# Side-chain changes in a nanobody against an ASCH domain protein

The target is an ASCH domain-containing protein from Verrucomicrobia bacterium SCN 57-15.

Target sequence: MILSFGLAKAPALAKTKTVTRRDWSDKYASQFRPGTIHSAWTAAPYARGKFIGKIEIISIQREALVNLSKSREYAREELRKEGGLWTLPEFLKLFEELRFGHPFRVEFKWL

Starting nanobody, numbered sequentially along the chain: EVQLVESGGGVVQPGGSLRLSCVASRIISSDSIFAWYRQTPGNQRDWLATITDKGITVYADSVKGRFTVSRDNAKNTVYLQMNSLRPEDTALYYCRDKMRNYWGQGTLVTVSS

Predicted structure:
Amino acid sequence: MILSFGLAKAPALAKTKTVTRRDWSDKYASQFRPGTIHSAWTAAPYARGKFIGKIEIISIQREALVNLSKSREYAREELRKEGGLWTLPEFLKLFEELRFGHPFRVEFKWL
Amino acid sequence: EVQLVESGGGVVQPGGSLRLSCVASRIISSDSIFAWYRQTPGNQRDWLATITDKGITVYADSVKGRFTVSRDNAKNTVYLQMNSLRPEDTALYYCRDKMRNYWGQGTLVTVSS
Repeated sequence: MILSFGLAKAPALAKTKTVTRRDWSDKYASQFRPGTIHSAWTAAPYARGKFIGKIEIISIQREALVNLSKSREYAREELRKEGGLWTLPEFLKLFEELRFGHPFRVEFKWL
Repeated sequence: EVQLVESGGGVVQPGGSLRLSCVASRIISSDSIFAWYRQTPGNQRDWLATITDKGITVYADSVKGRFTVSRDNAKNTVYLQMNSLRPEDTALYYCRDKMRNYWGQGTLVTVSS
């Protein structure tokens, strides 16, 4: 499968991002089982995206965004894995603006 | 090296408006993310607003509805429109390129009668 990193793409280009949160249906998310290998792109190839690299899924599960507010240590580590661009208030406001409800937390490693 | 220069600060009465500008010294990539902060003496910088590389804007609760961030990539400029200004908005205002972690020098806004 292809994963796009079009929003705030520099952490993906630098391969420092190892967690992404996606507002996927259960059916679509089922394609990203742990151990599966996918291609990371800056956008879809038909949208003139560039290939970044291959990734392997470590874990995928729904996680309520409110969980980030329950522990400062958890939030700090998660924001680092998201690429280190955001403070927690910024990140929560961004996901509110994008209307993410109960996203999948996808953890992956670069190959 | 990108340098950021804020301008548009000044003295304004309560209820007034100001528009701050943040100009980059060279063509900035459309994929950069910019944020505005403010600081009073003895305090840490407070985050106010962010505009993403896709044009999505987000605001701290203290300024939502009064401040608007925007960008004009052709002019290498980010703006902060500040309306309904209050004395507690008096601060040094900074812009930041979050992708490169560059800060401007700040522009002073004073809201006083």

All structures and binding outcomes here are computed predictions, not laboratory measurements.

## Round 1: T52V and T57N

Q: How are T52V and T57N predicted to affect complex formation?

A: They are predicted to leave it about the same, and neither is kept. In the binder's CDR2, T52 rests against target L7, which valine only grazes. Binder position 57 skims target E97 either way. Elsewhere, binder K98 gains contact with target W86, perhaps offsetting lost contacts with target A8 and K9.

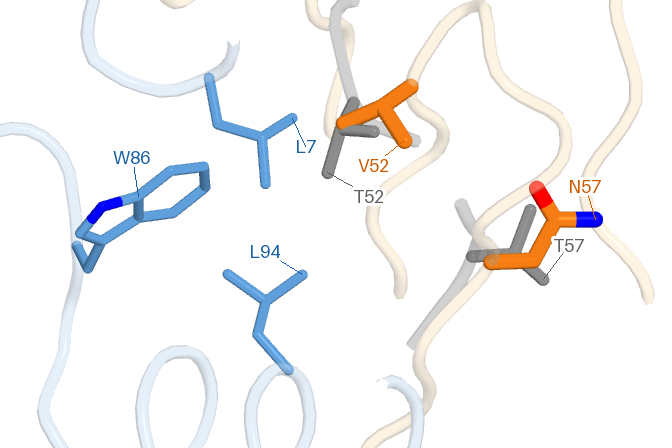
T52V and T57N near target L7, W86 and L94, with old side chains gray, new ones orange and target residues blue. Each close-up shows one of several predicted models, with close polar atoms joined by dashes; some don't hold up in repeat predictions, and the text doesn't count them.

## Round 2: T50Q, D53N and I56D

Q: Do T50Q, D53N and I56D strengthen or weaken the complex?

A: They are predicted to weaken it greatly and are dropped. Originally, binder T50 hydrogen-bonds to target E90, binder D53 to the backbone of target A8, and binder I56 lies against target E97 and L98. The variant cannot be placed reliably. Aspartate beside target E97 may be repelled, though that change is not tested alone.

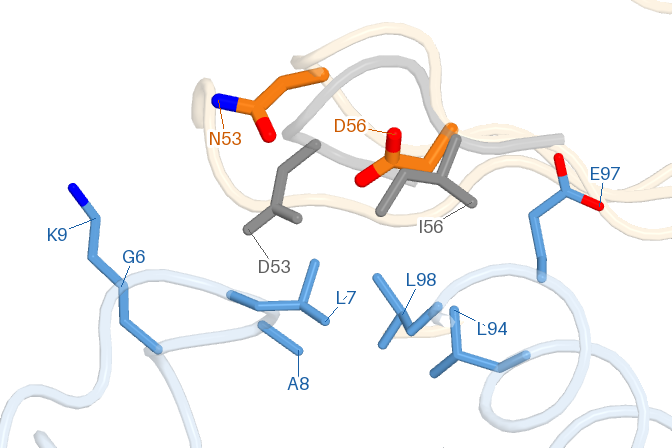
D53N and I56D overlaid on the earlier pose, near target A8, K9, E97 and L98.

## Round 3: T50S, I56F and Y59F

Q: How would T50S, I56F and Y59F change the interaction?

A: They would be expected to weaken it sharply, so the starting design stays. No dependable binding arrangement emerges. Serine keeps the hydroxyl that bonded to target E90 but lacks threonine's methyl, phenylalanine adds bulk beside target E97 and L98, and binder Y59 had only brushed target K93. Disturbed CDR2 packing is a plausible cause.

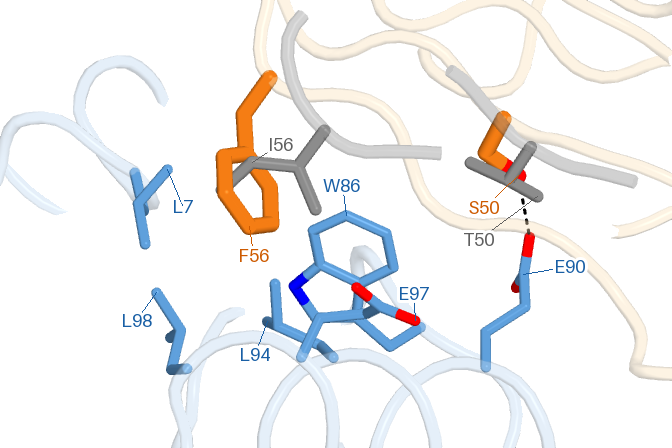
I56F and T50S with target W86, E90, E97 and L98.

## Round 4: K98Y and M99I

Q: What affinity change is expected for K98Y with M99I?

A: A large predicted decrease, and both are discarded. In CDR3, binder K98 had formed a salt bridge with target E90 and a hydrogen bond to the target's L85 backbone, while binder M99 met target A8, A10 and L85. The variant's placement is uncertain, but a bulky tyrosine may be unable to reproduce those polar links.

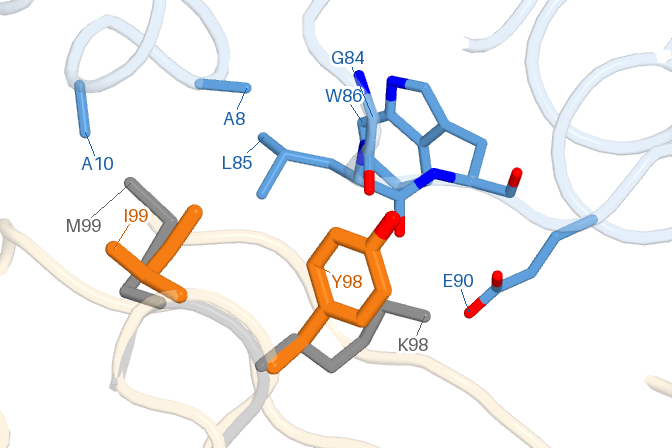
K98Y and M99I overlaid on the earlier pose, near target A8, A10, L85 and E90.

## Round 5: D53Y and I56F

Q: What do D53Y and I56F do to complex formation?

A: It is predicted to be strongly disfavoured, and neither is kept. Aromatic rings replace the aspartate bonded to target A8 and the isoleucine against target E97 and L98. They may crowd the interface, although no trustworthy structure confirms this.

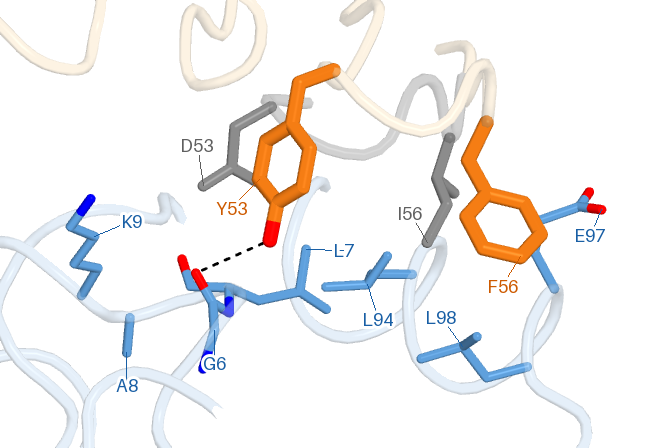
I56F and D53Y with target A8, K9, E97 and L98.

## Round 6: I33Y, K54N and R100G

Q: Do I33Y, K54N and R100G strengthen or weaken the complex?

A: They greatly weaken it in the prediction and are set aside. Binder I33, in CDR1, had nestled against target A8 and W86, and binder K54 against target G6 and L7. Binder R100 had no lasting partner. With the new pose unresolved, crowding by tyrosine, lost lysine packing and a looser CDR3 all remain possible.

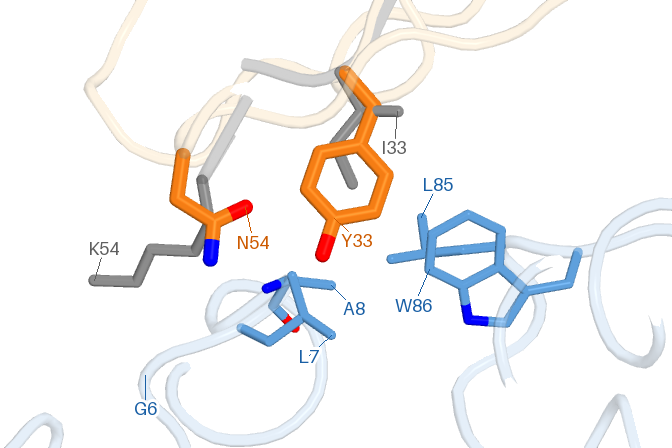
I33Y and K54N overlaid on the earlier pose, near target G6, L7, A8 and W86.

## Round 7: I33R, T50I and I56V

Q: How would I33R, T50I and I56V change the interaction?

A: They would weaken it severely, by prediction, and none is carried forward. Arginine brings charge to the nonpolar patch at target A8 and W86, isoleucine removes the hydroxyl bonded to target E90, and valine shortens the reach toward target L98. Any of these could explain why the binder finds no convincing position.

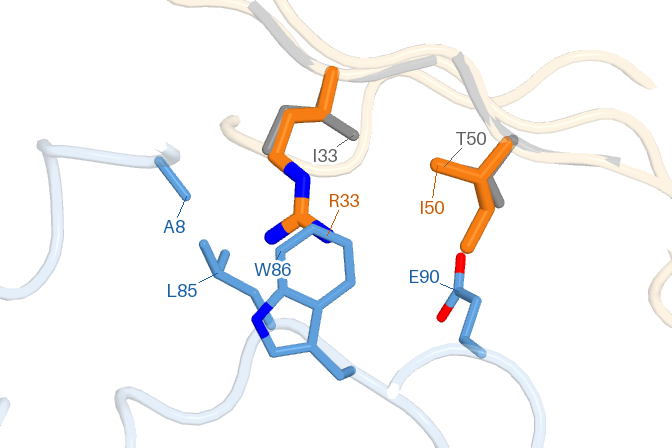
I33R and T50I overlaid on the earlier pose, near target A8, L85, W86 and E90.

## Round 8: S32A

Q: What affinity change is expected for S32A?

A: None to speak of is predicted, so the starting design remains the best so far. Neither serine nor alanine at this CDR1 position holds a target contact, which suggests the hydroxyl is dispensable.

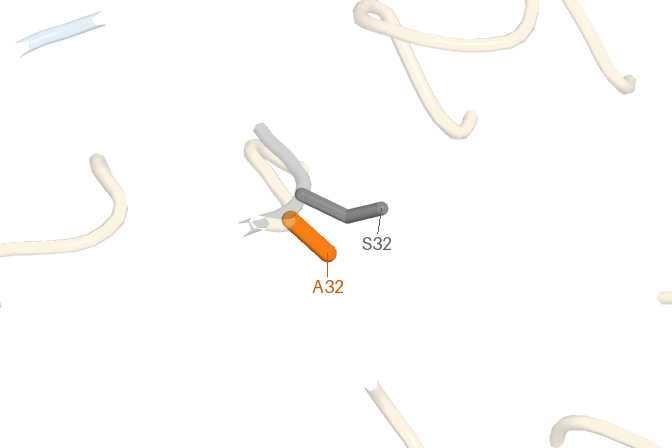
S32A, with no target residue close enough to draw.

## Round 9: K98Q

Q: How is K98Q predicted to affect complex formation?

A: Formation is predicted to be strongly disfavoured, and lysine stays. Neutral glutamine cannot keep the salt bridge to target E90. The variant has no reliable pose, suggesting that its amide also fails to make useful substitute bonds to target E90 and L85.

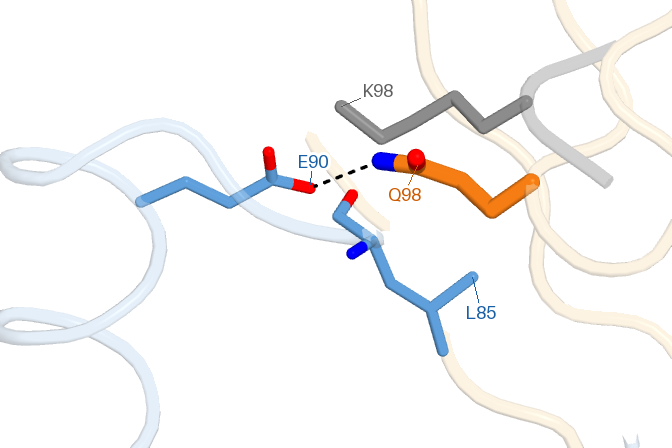
K98Q with target L85 and E90.

## Round 10: I33F and R100L

Q: Do I33F and R100L strengthen or weaken the complex?

A: They are predicted to weaken it greatly and are dropped. The binding geometry becomes uncertain. Binder R100 had no persistent contact, whereas binder I33 sat against target A8 and W86. Tyrosine, arginine and now phenylalanine at position 33 all accompany large losses, hinting at limited room, though each comes with other changes.

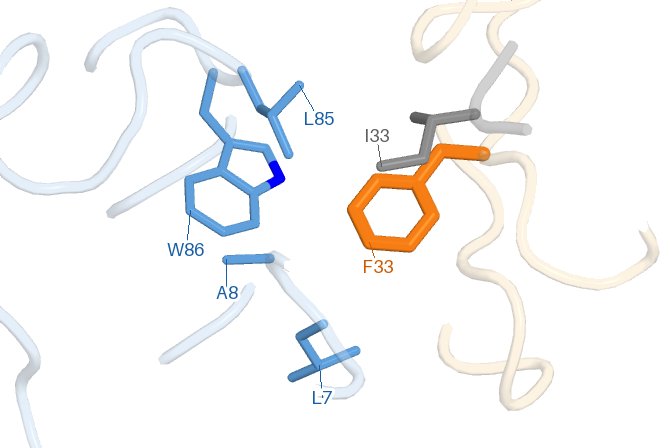
I33F with target L7, A8, L85 and W86.

## Round 11: T57L and K98N

Q: How would T57L and K98N change the interaction?

A: They would be expected to strengthen it, and this becomes the best design so far. Binder N98 keeps the bond to the target's L85 backbone and replaces the salt bridge to target E90 with a hydrogen bond. Binder position 57 still only grazes target E97, and binder D31 loses contact with target K9.

Positive charge at position 98 therefore seems unnecessary. Asparagine may place its amide better than the longer glutamine, but its effect cannot be separated from that of T57L.

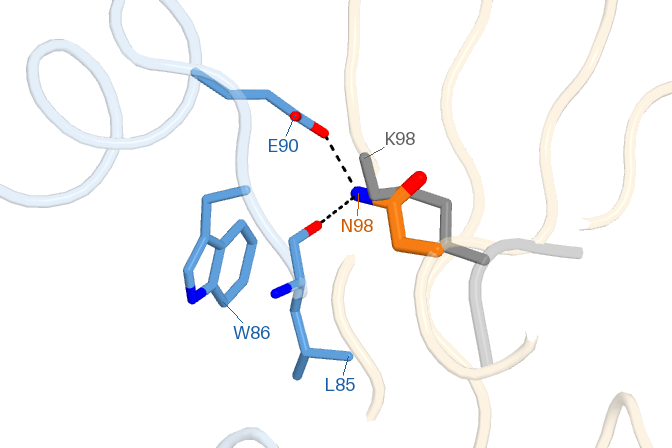
K98N with target L85, W86 and E90.

## Round 12: M99V

Q: What affinity change is expected for M99V?

A: A large predicted increase, and the change is kept. Valine touches target A10 and L85 just as methionine did, while binder D53 gains a hydrogen bond to the backbone of target K9. A compact, less flexible side chain may preserve the nonpolar contact while letting CDR2 settle against the target.

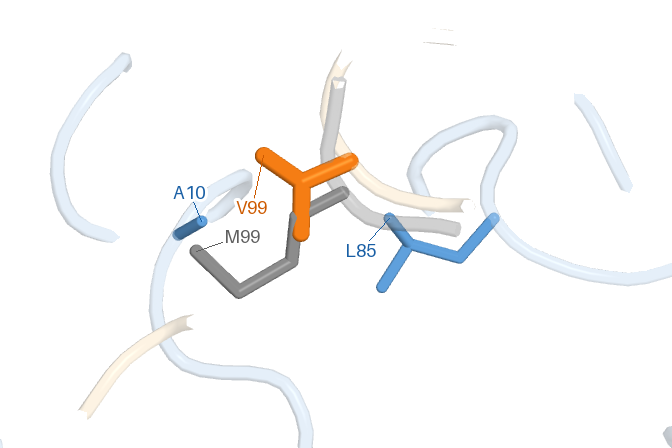
M99V with target A10 and L85.

## Round 13: S30K, D53T and V99T

Q: What do S30K, D53T and V99T do to complex formation?

A: It is predicted to be heavily disfavoured, and all are discarded. No credible pose remains. Binder S30 had no regular partner, but binder D53 bonded to the target backbone at A8 and K9, and binder V99 met target A10 and L85. Threonine may disrupt those bonds at position 53 and be too polar at 99.

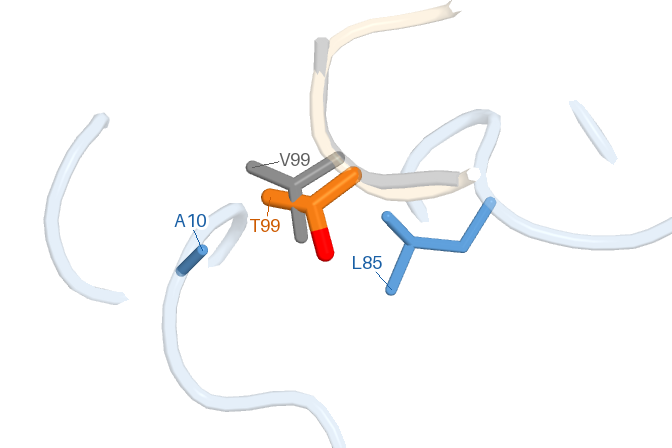
V99T overlaid on the earlier pose, near target A10 and L85.

## Round 14: V58I

Q: Does V58I strengthen or weaken the complex?

A: It is predicted to do neither and is not adopted in this round. Binder V58, in CDR2, lies against the target helix at K93 and L94, and the larger isoleucine also reaches target E90 and E97. Binder T50 loses its packing against target E90, which may cancel the gain.

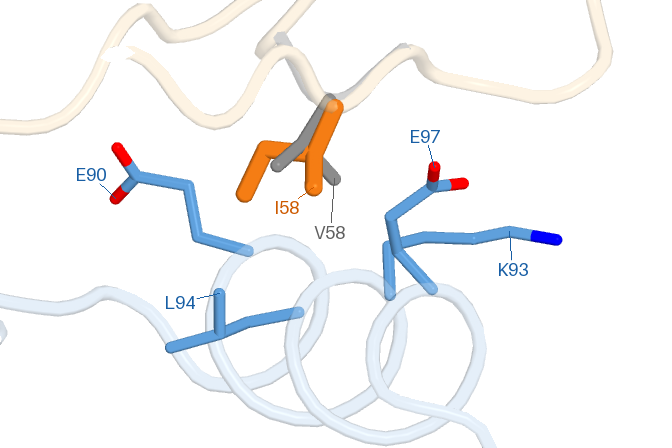
V58I with target E90, K93, L94 and E97.

## Round 15: S32A, L57A and V58I

Q: How would S32A, L57A and V58I change the interaction?

A: They would strengthen it, according to the prediction, and all are carried forward. Binder I58 again broadens its helix contact as binder T50 loses packing. Binder A32 has no stable contact, and binder A57 merely skims target E97. Target K9 gains a hydrogen bond from the binder's S30 backbone and a salt bridge with binder D53.

S32A and V58I were each neutral alone, so L57A or the combination may be responsible.

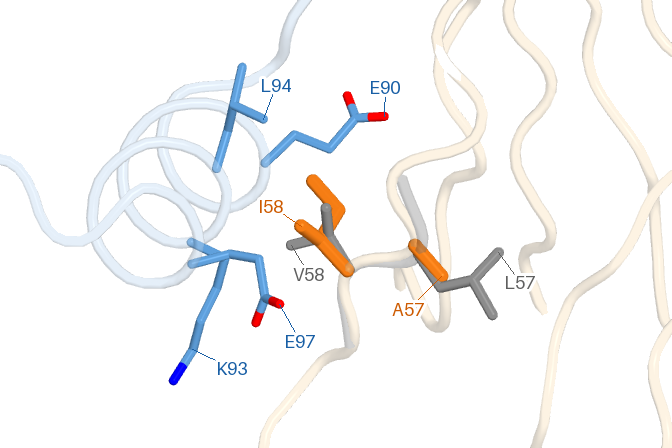
V58I and L57A with target E90, K93, L94 and E97.

## Round 16: K54S, A57T and R100N

Q: What affinity change is expected for K54S, A57T and R100N?

A: A large predicted decrease, so none is kept. Binder K54 lay along target G6 and L7, which serine scarcely reaches. Binder T57 loses the faint contact with target E97, and position 100 stays unengaged. Binder S30 and D31 both release target K9.

Binder I33, Y37 and K64 gain contacts with target L85, E90 and E97 respectively, but the losses along the target's N-terminal loop appear to matter more.

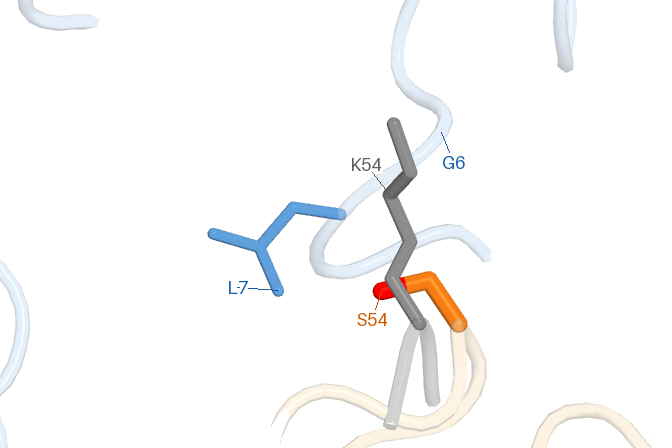
K54S with target G6 and L7.

## Round 17: G55L

Q: How is G55L predicted to affect complex formation?

A: Formation is predicted to be disfavoured, and glycine stays. Neither residue consistently touches the target, yet target K9 loses its hydrogen bond with binder S30 and its salt bridge with binder D53. Glycine may permit a CDR2 turn that leucine strains.

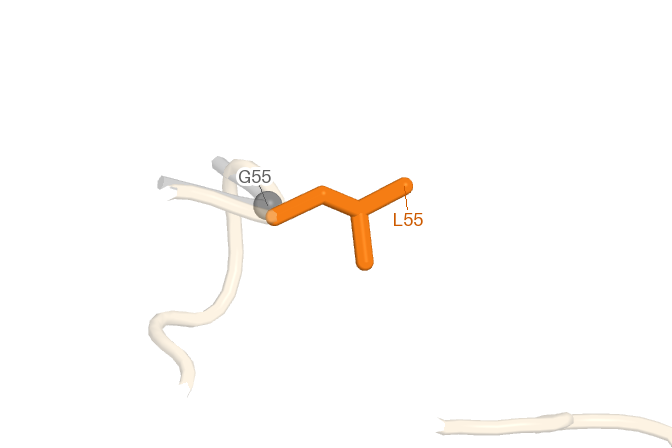
G55L, with no target residue close enough to draw.

## The design with S32A, T57A, V58I, K98N and M99V

The best design overall comes from round 15. It is predicted to bind far better than the start, with a confidently modelled interface.

Final sequence: EVQLVESGGGVVQPGGSLRLSCVASRIISSDAIFAWYRQTPGNQRDWLATITDKGIAIYADSVKGRFTVSRDNAKNTVYLQMNSLRPEDTALYYCRDNVRNYWGQGTLVTVSS

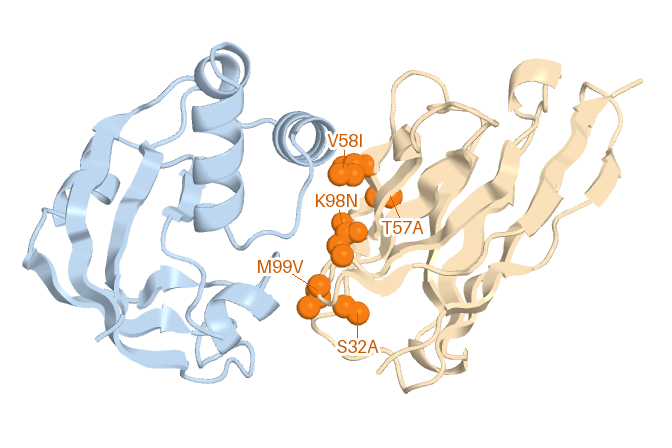
The final complex, with the target pale blue, the binder pale orange and side chains that differ from the start as orange spheres.

Along the target's G6 to A10 stretch, the predictions favour an aspartate at binder position 53, bonding to the backbone and pairing with target K9. Binder S30 adds a backbone hydrogen bond, and binder D31, T52, K54 and I56 supply packing.

Around target A10, L85 and W86, they favour modest, branched nonpolar side chains: binder V99 and I33. On the target helix, they favour hydrogen-bond donors for E90 (binder T50 and N98), an acidic partner for K93 (binder D61), and nonpolar cover from binder W47 and either valine or isoleucine at 58.

The predictions argue directly against glutamine at binder position 98 and leucine at 55. Less certainly, because the changes came in groups, they discourage bulky residues at 33, aromatic or acidic ones at 56, shortening K54, and replacing T50 or D53.